User: What is the target, and where does the binder sit on it?

Advisor: It is NuoE, a subunit of NADH-quinone oxidoreductase, or possibly one domain of it. The site is mostly helical, with aromatic and aliphatic side chains flanked by lysines. Every structure and outcome here is computed rather than measured.

User: The target sequence is: MKKLDNLISEYKRGECKLITLFKEIVKSKGFLSFENLNYLSKNLDIPLAKLYTTASFYSFIPTAKKGKYIIRVCNNLSCNLNGSENIIEVLKKELKINLGETTGDGKFSLELTSCIGQCDSAPAMMINNKIYTKLDKTKIRRILRELK

The starting design, a 94-residue minibinder, is: GDDEAKEFFKYLIVLLAKYGDDELKELAEYAIEEFGDDFKNELKSLYKEAEKEDPKKDIKKQIKKRKKAKKKTKSEFKKRFYATAINLLELLLN

Structure prediction before any mutation:
Amino acid sequence: MKKLDNLISEYKRGECKLITLFKEIVKSKGFLSFENLNYLSKNLDIPLAKLYTTASFYSFIPTAKKGKYIIRVCNNLSCNLNGSENIIEVLKKELKINLGETTGDGKFSLELTSCIGQCDSAPAMMINNKIYTKLDKTKIRRILRELK
Amino acid sequence: GDDEAKEFFKYLIVLLAKYGDDELKELAEYAIEEFGDDFKNELKSLYKEAEKEDPKKDIKKQIKKRKKAKKKTKSEFKKRFYATAINLLELLLN
Repeated sequence: MKKLDNLISEYKRGECKLITLFKEIVKSKGFLSFENLNYLSKNLDIPLAKLYTTASFYSFIPTAKKGKYIIRVCNNLSCNLNGSENIIEVLKKELKINLGETTGDGKFSLELTSCIGQCDSAPAMMINNKIYTKLDKTKIRRILRELK
Repeated sequence: GDDEAKEFFKYLIVLLAKYGDDELKELAEYAIEEFGDDFKNELKSLYKEAEKEDPKKDIKKQIKKRKKAKKKTKSEFKKRFYATAINLLELLLN
């Protein structure tokens, strides 16, 4: 609330953008709830339906920018215990991107996902519709090289 | 198909940039910045295309076309996209 109220004041002065407010709510609360959007509506004097519509459209921009190959790594506790966090760092290094980003050539996107049913064959990842299991750095580099 | 949705996405961005209020223009600017200079160059010809004698008539035509596309598609992603796009186009009319 206090940090959001500061950003609301900055927005009213033209010092930040509406997307900045949306990103702060998601960062601190995890999602854009009706309560948060209604709070913005009252404080900014912007109709709630308009805020909802703009927030919805912002959500499509990352999806429309997704790469040819979307790499999804499971973030469940069982997968983490079997080393999924290590392969996430390998992927970040190999692709030179962070989670939620797409490589500069538009080839790869990197995401976290819910369980893909391969925790007993971890570390595992899904690229588009294919599942790859028992991953290590060497296998990951080979898989990425073979995808055209 | 997918090409039609991508071309419409570009035209939607142009309409928001040309005819939107402050918040809708900001949305368009964010999208352009996120996709970079190649995307920005692709929009240049669409800005001229969007300069209609009656822009509201064109926007109403786009709403009608996207409502039809929404009914035809089996893709849940495209249904959500078209629903949001229709709402944005309706905001431009008001």

In the first step, binder Ile13, in helix 1, grazes target Phe57. Does Ile13→Val leave predicted affinity intact?

Advisor: Yes, it is predicted to stay intact. Valine grazes Phe57 too, so the missing carbon probably contributes little. The starting design remains the current lead.

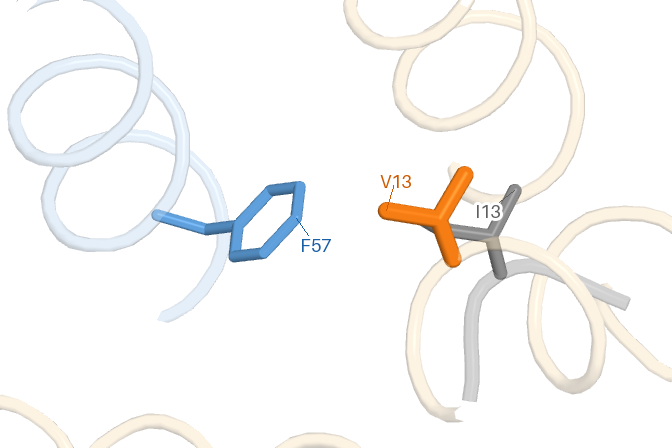
Ile13→Val beside target Phe57, with the old side chain gray, the new one orange and target residues blue. Only one of the repeated predictions is pictured each time, with dashes for its possible hydrogen bonds; a bond that most other predictions lack is treated as absent in the text.

User: Binder Asn87, in helix 5, rests against target Thr53. How would binding shift with Asn87→Gln?

Advisor: It is not expected to shift. Glutamine keeps the contact and adds a hydrogen bond to Thr53, which may merely replace one with water. The mutation is not kept.

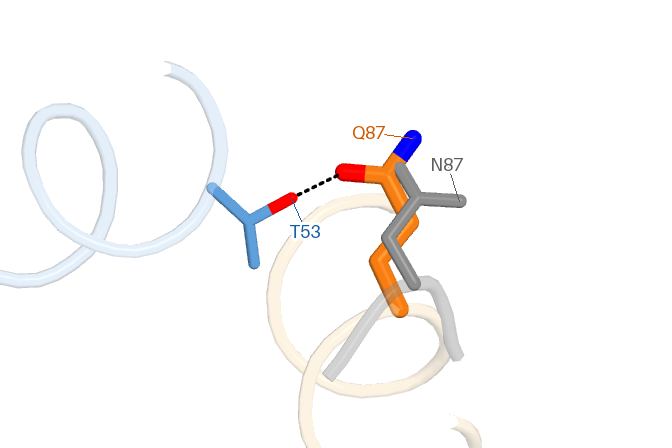
Asn87→Gln beside target Thr53.

User: Consider Ala31→Tyr, Glu34→Met and Arg80→Leu. In helix 2, Ala31 and Glu34 touch target Ile61, and Glu34 makes a backbone hydrogen bond to target Lys65. Arg80 lies against target Phe60. Do they raise, lower or preserve binding?

Advisor: They lower predicted binding sharply and are dropped. No reliable bound arrangement emerges. Tyrosine may be too large for alanine's space, but no mutation is tested alone.

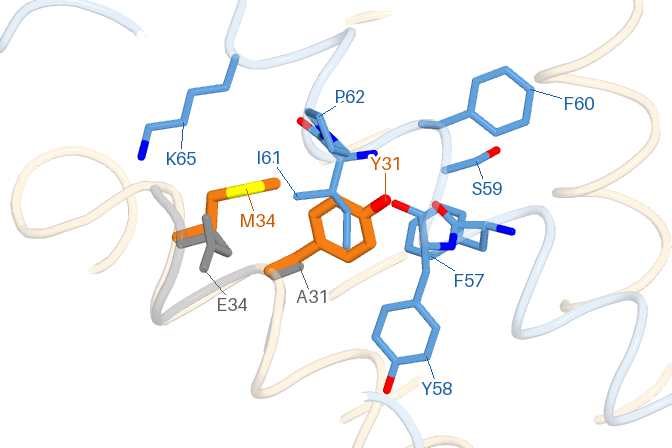
Ala31→Tyr and Glu34→Met laid onto the earlier pose, near target Phe57 through Pro62 and Lys65.

User: Does Asn87→Ala, which trims the side chain touching target Thr53, leave predicted affinity intact?

Advisor: Yes, predicted affinity holds, and the current lead stays. Alanine still reaches Thr53. With asparagine, glutamine and alanine faring alike, an amide seems unnecessary here.

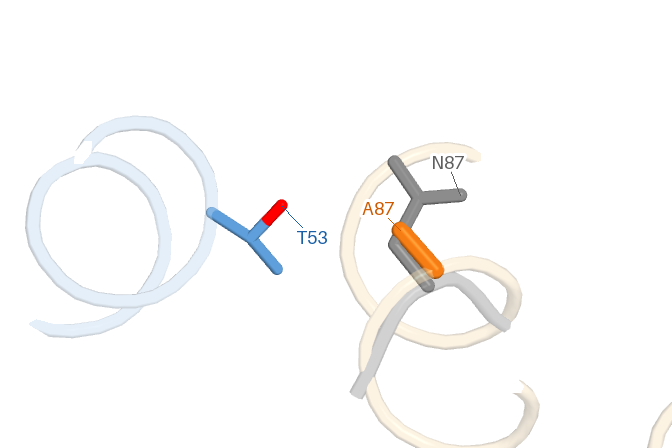
Asn87→Ala beside target Thr53.

User: Binder Glu26, in helix 2, touches target Lys17 and hydrogen-bonds to the backbone of target Leu18. How would binding shift with Glu26→Asp?

Advisor: It is predicted to strengthen, and this variant becomes the current lead. Aspartate stays against Lys17 and trades the backbone bond for a salt bridge with it. The shorter side chain may sit better beside that lysine, though the bridge itself need not be the cause.

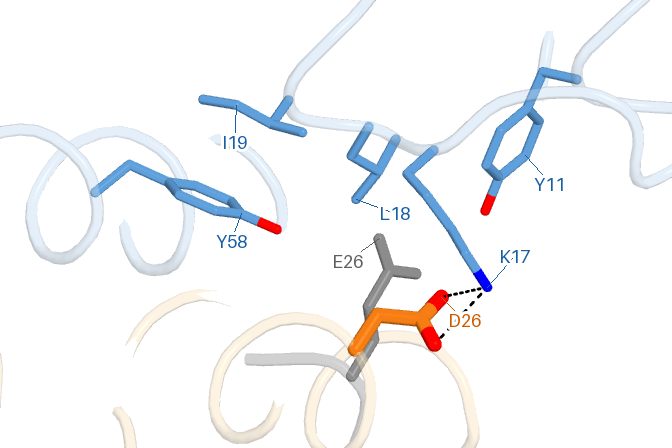
Glu26→Asp among target Tyr11, Lys17, Leu18, Ile19 and Tyr58.

User: Consider Leu12→Ser, Asp21→Glu, Asp26→Arg and Leu27→Met. Leu12 touches target Phe57, and Leu27 touches target Phe57 and Tyr58. Asp21, in a loop, pairs with target Lys50, and Asp26 with target Lys17. Is binding raised, lowered or preserved?

Advisor: Predicted binding falls steeply, with no dependable placement of the binder, so none is kept. Arginine beside Lys17 could bring repulsion, but the other mutations may share the blame.

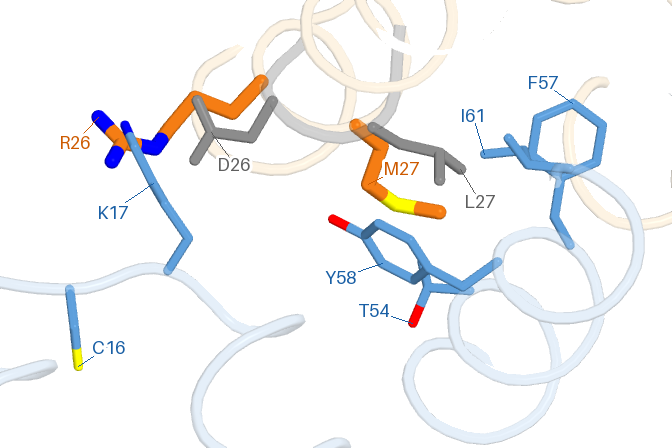
Leu27→Met and Asp26→Arg laid onto the earlier pose, near target Lys17, Thr54, Phe57, Tyr58 and Ile61.

User: Binder Glu23 hydrogen-bonds to target Tyr11, touches Leu18 and pairs with Lys50. Binder Leu27 meets target Phe57 and Tyr58, and binder Phe35 covers target Ile61, Ala64 and Lys65. Do Glu23→Asp, Leu27→Glu and Phe35→Met leave predicted affinity intact?

Advisor: Yes, it is computed to be about the same, so the current lead stands. Asp23 keeps glutamate's partners, while Met35 lets go of Ile61. Glu27 lies against target Ile19, Thr54 and Phe57 and hydrogen-bonds to the Tyr58 backbone, which may offset placing a charge among nonpolar groups. Binder Asp26 loses its salt bridge.

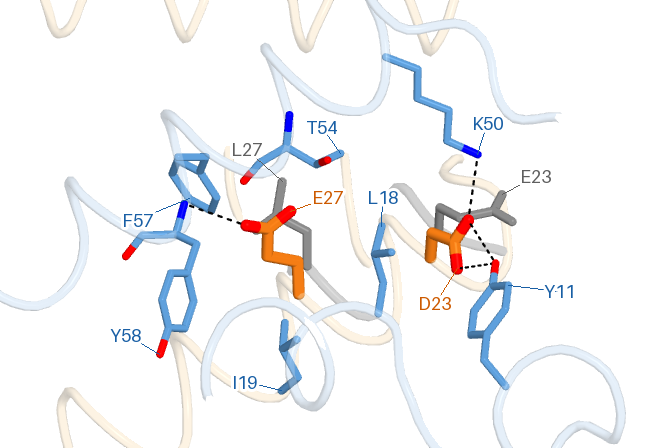
Glu23→Asp and Leu27→Glu among target Tyr11, Leu18, Ile19, Lys50, Thr54, Phe57 and Tyr58.

User: How would binding shift with Asp21→Gln, Leu27→Arg and Phe35→Glu? Asp21 pairs with target Lys50, Leu27 meets target Phe57 and Tyr58, and Phe35 covers target Ile61, Ala64 and Lys65.

Advisor: It would likely weaken greatly, and the set is discarded. The predictions settle on no convincing complex. Removing a charge pair while putting charges at two nonpolar contacts may be too much at once.

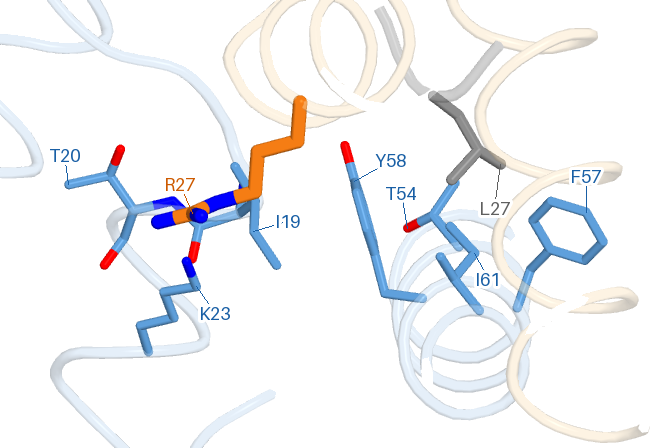
Leu27→Arg laid onto the earlier pose, near target Ile19, Lys23, Thr54, Phe57, Tyr58 and Ile61.

User: Consider Lys6→Arg, Asp26→Leu and Phe35→Met. Lys6 has no lasting target contact, Asp26 pairs with target Lys17, and Phe35 covers target Ile61, Ala64 and Lys65. Do they raise, lower or preserve binding?

Advisor: They preserve predicted binding, leaving the current lead in place. Arg6 brushes target Ala64, Met35 keeps Ala64 and Lys65, and Leu26 leans on Lys17 without a salt bridge. Binder Glu23 leaves target Lys50 for Lys17 and the Leu18 backbone. This edge of the site appears to accept several arrangements.

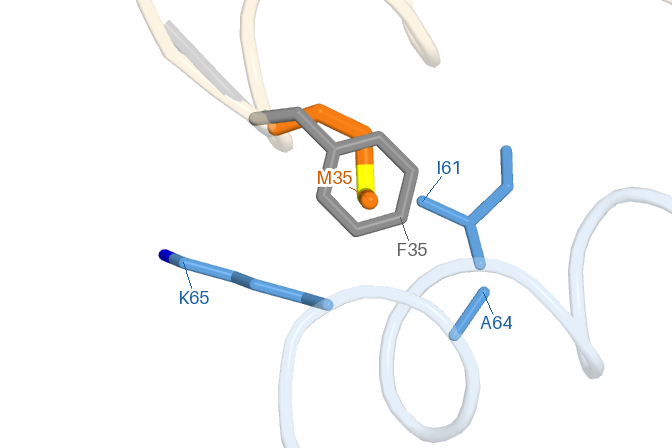
Phe35→Met near target Ile61, Ala64 and Lys65, with the old binder laid onto the new pose.

User: Binder Leu88, in helix 5, sits against target Thr53 and Phe57. Does Leu88→Ile leave predicted affinity intact?

Advisor: Yes, predicted affinity is unchanged, and leucine stays. Isoleucine reaches the same partners, probably because it offers similar nonpolar bulk.

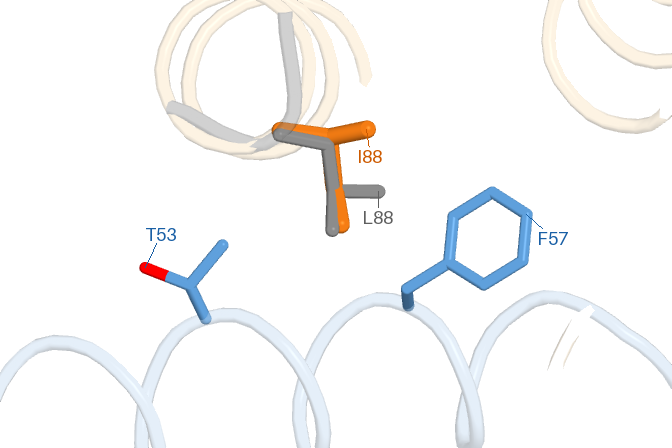
Leu88→Ile near target Thr53 and Phe57, with the old binder laid onto the new pose.

User: How would binding shift with Asp3→Pro, Glu23→Asp and Phe35→Met? Asp3 makes no steady target contact. Glu23 engages target Tyr11, Leu18 and Lys50, and Phe35 covers target Ile61, Ala64 and Lys65.

Advisor: It would probably strengthen, and all three enter the current lead. Pro3 stays off the interface, Asp23 keeps the same partners, and Met35 moves to target Pro62. Binder Leu16 gains target Phe57 and binder Tyr30 gains target Lys23, while binder Asp26 and Glu34 lose their salt bridges. These contacts do not clearly explain the gain. Proline might steady the start of helix 1, but it is not tested alone.

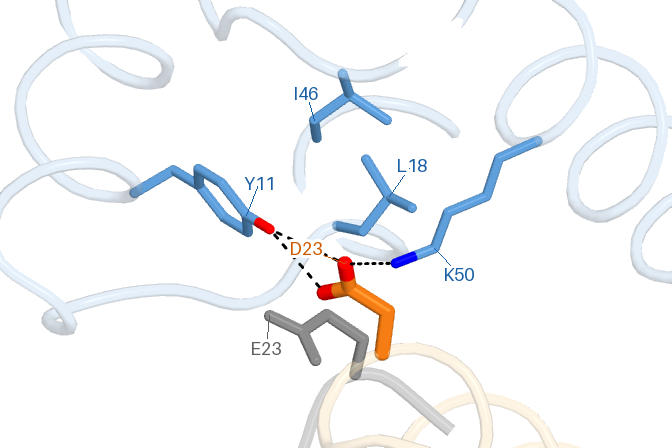
Glu23→Asp among target Tyr11, Leu18, Ile46 and Lys50.

User: Consider Asp26→Lys, Arg80→Lys, Asn87→Gln and Leu88→Phe. Asp26 touches target Lys17, Arg80 target Phe60, Asn87 target Thr53, and Leu88 both Thr53 and target Phe57. Is binding raised, lowered or preserved?

Advisor: It is predicted to be much lower, and all are dropped. No trustworthy binding geometry appears. Gln87 is harmless alone in an earlier design, so likelier causes include lysine facing Lys17 and phenylalanine crowding its neighbors.

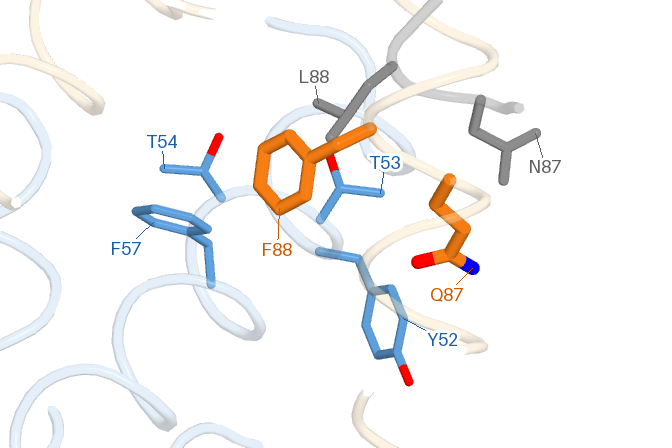
Leu88→Phe and Asn87→Gln near target Tyr52, Thr53, Thr54 and Phe57.

User: Binder Leu12 rests on target Phe57 and Ile13 grazes it, while binder Lys6 and the loop residue Glu53 have no steady target contact. Do Lys6→Met, Leu12→Asn, Ile13→Val and Glu53→Lys leave predicted affinity intact?

Advisor: No, predicted affinity actually increases, making this the current lead. Asn12 leaves Phe57 and Val13 settles against it. Met6 brushes target Ala64, and Lys53 stays clear of the target. Binder Phe9 and Met35 gain Ala64, and binder Glu34 regains its salt bridge with target Lys65. Helix 1 may be seated better, but Val13 alone is neutral earlier, and no single mutation can take the credit.

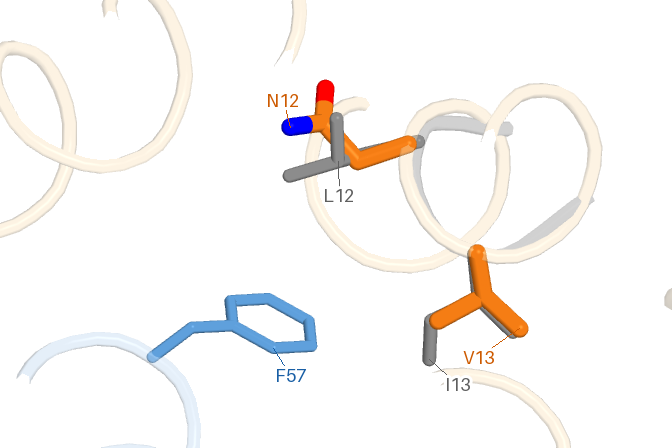
Ile13→Val and Leu12→Asn near target Phe57, with the old binder laid onto the new pose.

User: How would binding shift with Tyr30→Trp, Met35→Tyr, Arg80→Lys and Phe81→Thr? Tyr30 spans target Ile19, Lys23, Tyr58 and Ile61, and Met35 touches target Ala64 and Lys65. Phe81 lies against target Phe60, which Arg80 just skims.

Advisor: It would likely weaken a great deal, so the current lead stays. The binder shifts, Trp30 loses Lys23, and Tyr35 moves to Ile61. Thr81 hardly reaches Phe60, binder Lys80 and Thr84 no longer touch it, and the Glu34 salt bridge breaks. Uncovering Phe60 is a plausible cause, though the larger rings in helix 2 may also contribute.

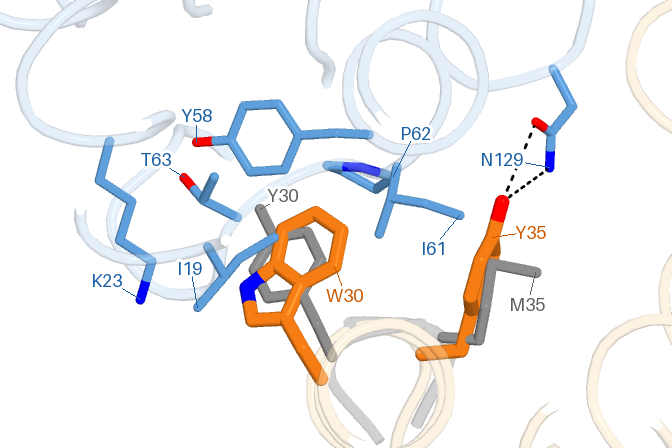
Tyr30→Trp and Met35→Tyr near target Ile19, Lys23, Tyr58 and Ile61, with the old binder laid onto the new pose.

User: Consider Ala31→Val, where alanine touches target Ile61. Does it raise, lower or preserve binding?

Advisor: It lowers predicted binding and is not kept. Valine touches target Phe57 as well as Ile61, but extra contact need not mean a better fit. Its branched side chain may crowd this spot, and it suits a helix less well than alanine.

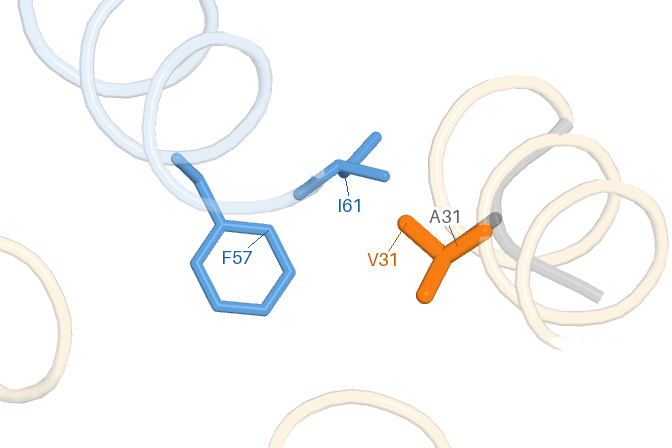
Ala31→Val beside target Phe57 and Ile61.

User: Binder Met6 brushes target Ala64, Ala31 touches target Ile61, and Met35 lies against target Ala64 and Lys65. Do Met6→Ile, Ala31→Val and Met35→Ile leave predicted affinity intact?

Advisor: No, predicted affinity drops sharply, and the set is rejected. Ile6 loses the target, Val31 again meets Phe57 and Ile61, and Ile35 only skims Ile61, Ala64 and Lys65. The loss exceeds that from Val31 alone, suggesting that at least one isoleucine lacks methionine's reach or flexibility.

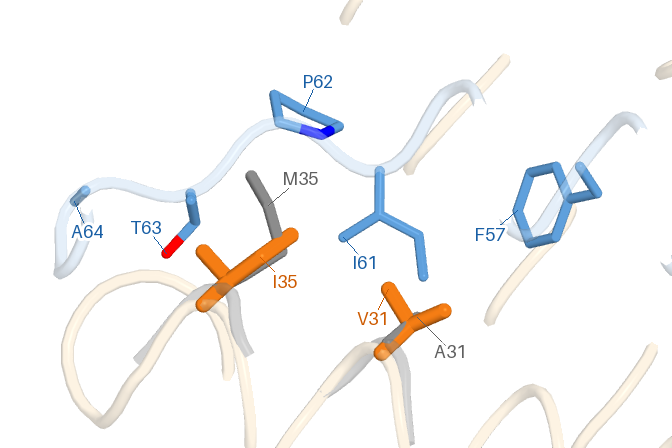
Met35→Ile and Ala31→Val near target Phe57 and Ile61 through Ala64, with the old binder laid onto the new pose.

User: Which design comes out best?

Advisor: The current lead, with a confidently modelled interface and far better predicted binding than the start. It carries Asp3→Pro, Lys6→Met, Leu12→Asn, Ile13→Val, Glu23→Asp, Glu26→Asp, Phe35→Met and Glu53→Lys.

Its sequence is: GDPEAMEFFKYNVVLLAKYGDDDLKDLAEYAIEEMGDDFKNELKSLYKEAEKKDPKKDIKKQIKKRKKAKKKTKSEFKKRFYATAINLLELLLN

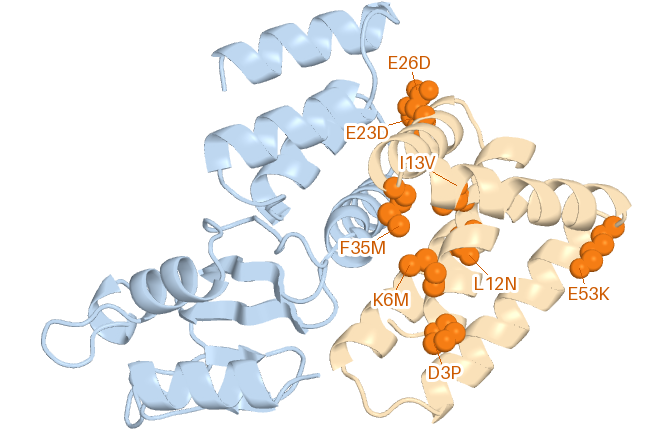
The final complex, with the target pale blue, the binder pale orange and side chains that differ from the start as orange spheres.

User: What does this target want from a binder?

Advisor: The predictions favor largely nonpolar cover for target Phe57, Tyr58, Phe60 and Ile61. Binder Phe9, Val13, Leu27, Thr84 and Leu88 surround Phe57, Tyr30 spans Tyr58 and Ile61, and Phe77 and Phe81 cover Phe60. Position 31 does best as a small alanine, 88 accepts leucine or isoleucine, 35 accepts phenylalanine or methionine, and 87 is permissive.

Around the edge they favor acids, with binder Asp21 and Asp23 at target Lys50, Asp26 at target Lys17, and Glu34 at target Lys65, although individual salt bridges come and go.

They disfavor valine at binder position 31. On weaker evidence, from combined mutations only, they also argue against positive charge at 26 or 27, replacing Asp21, larger rings at 30, 31 or 88, isoleucine in place of the methionines at 6 and 35, and shrinking Phe81.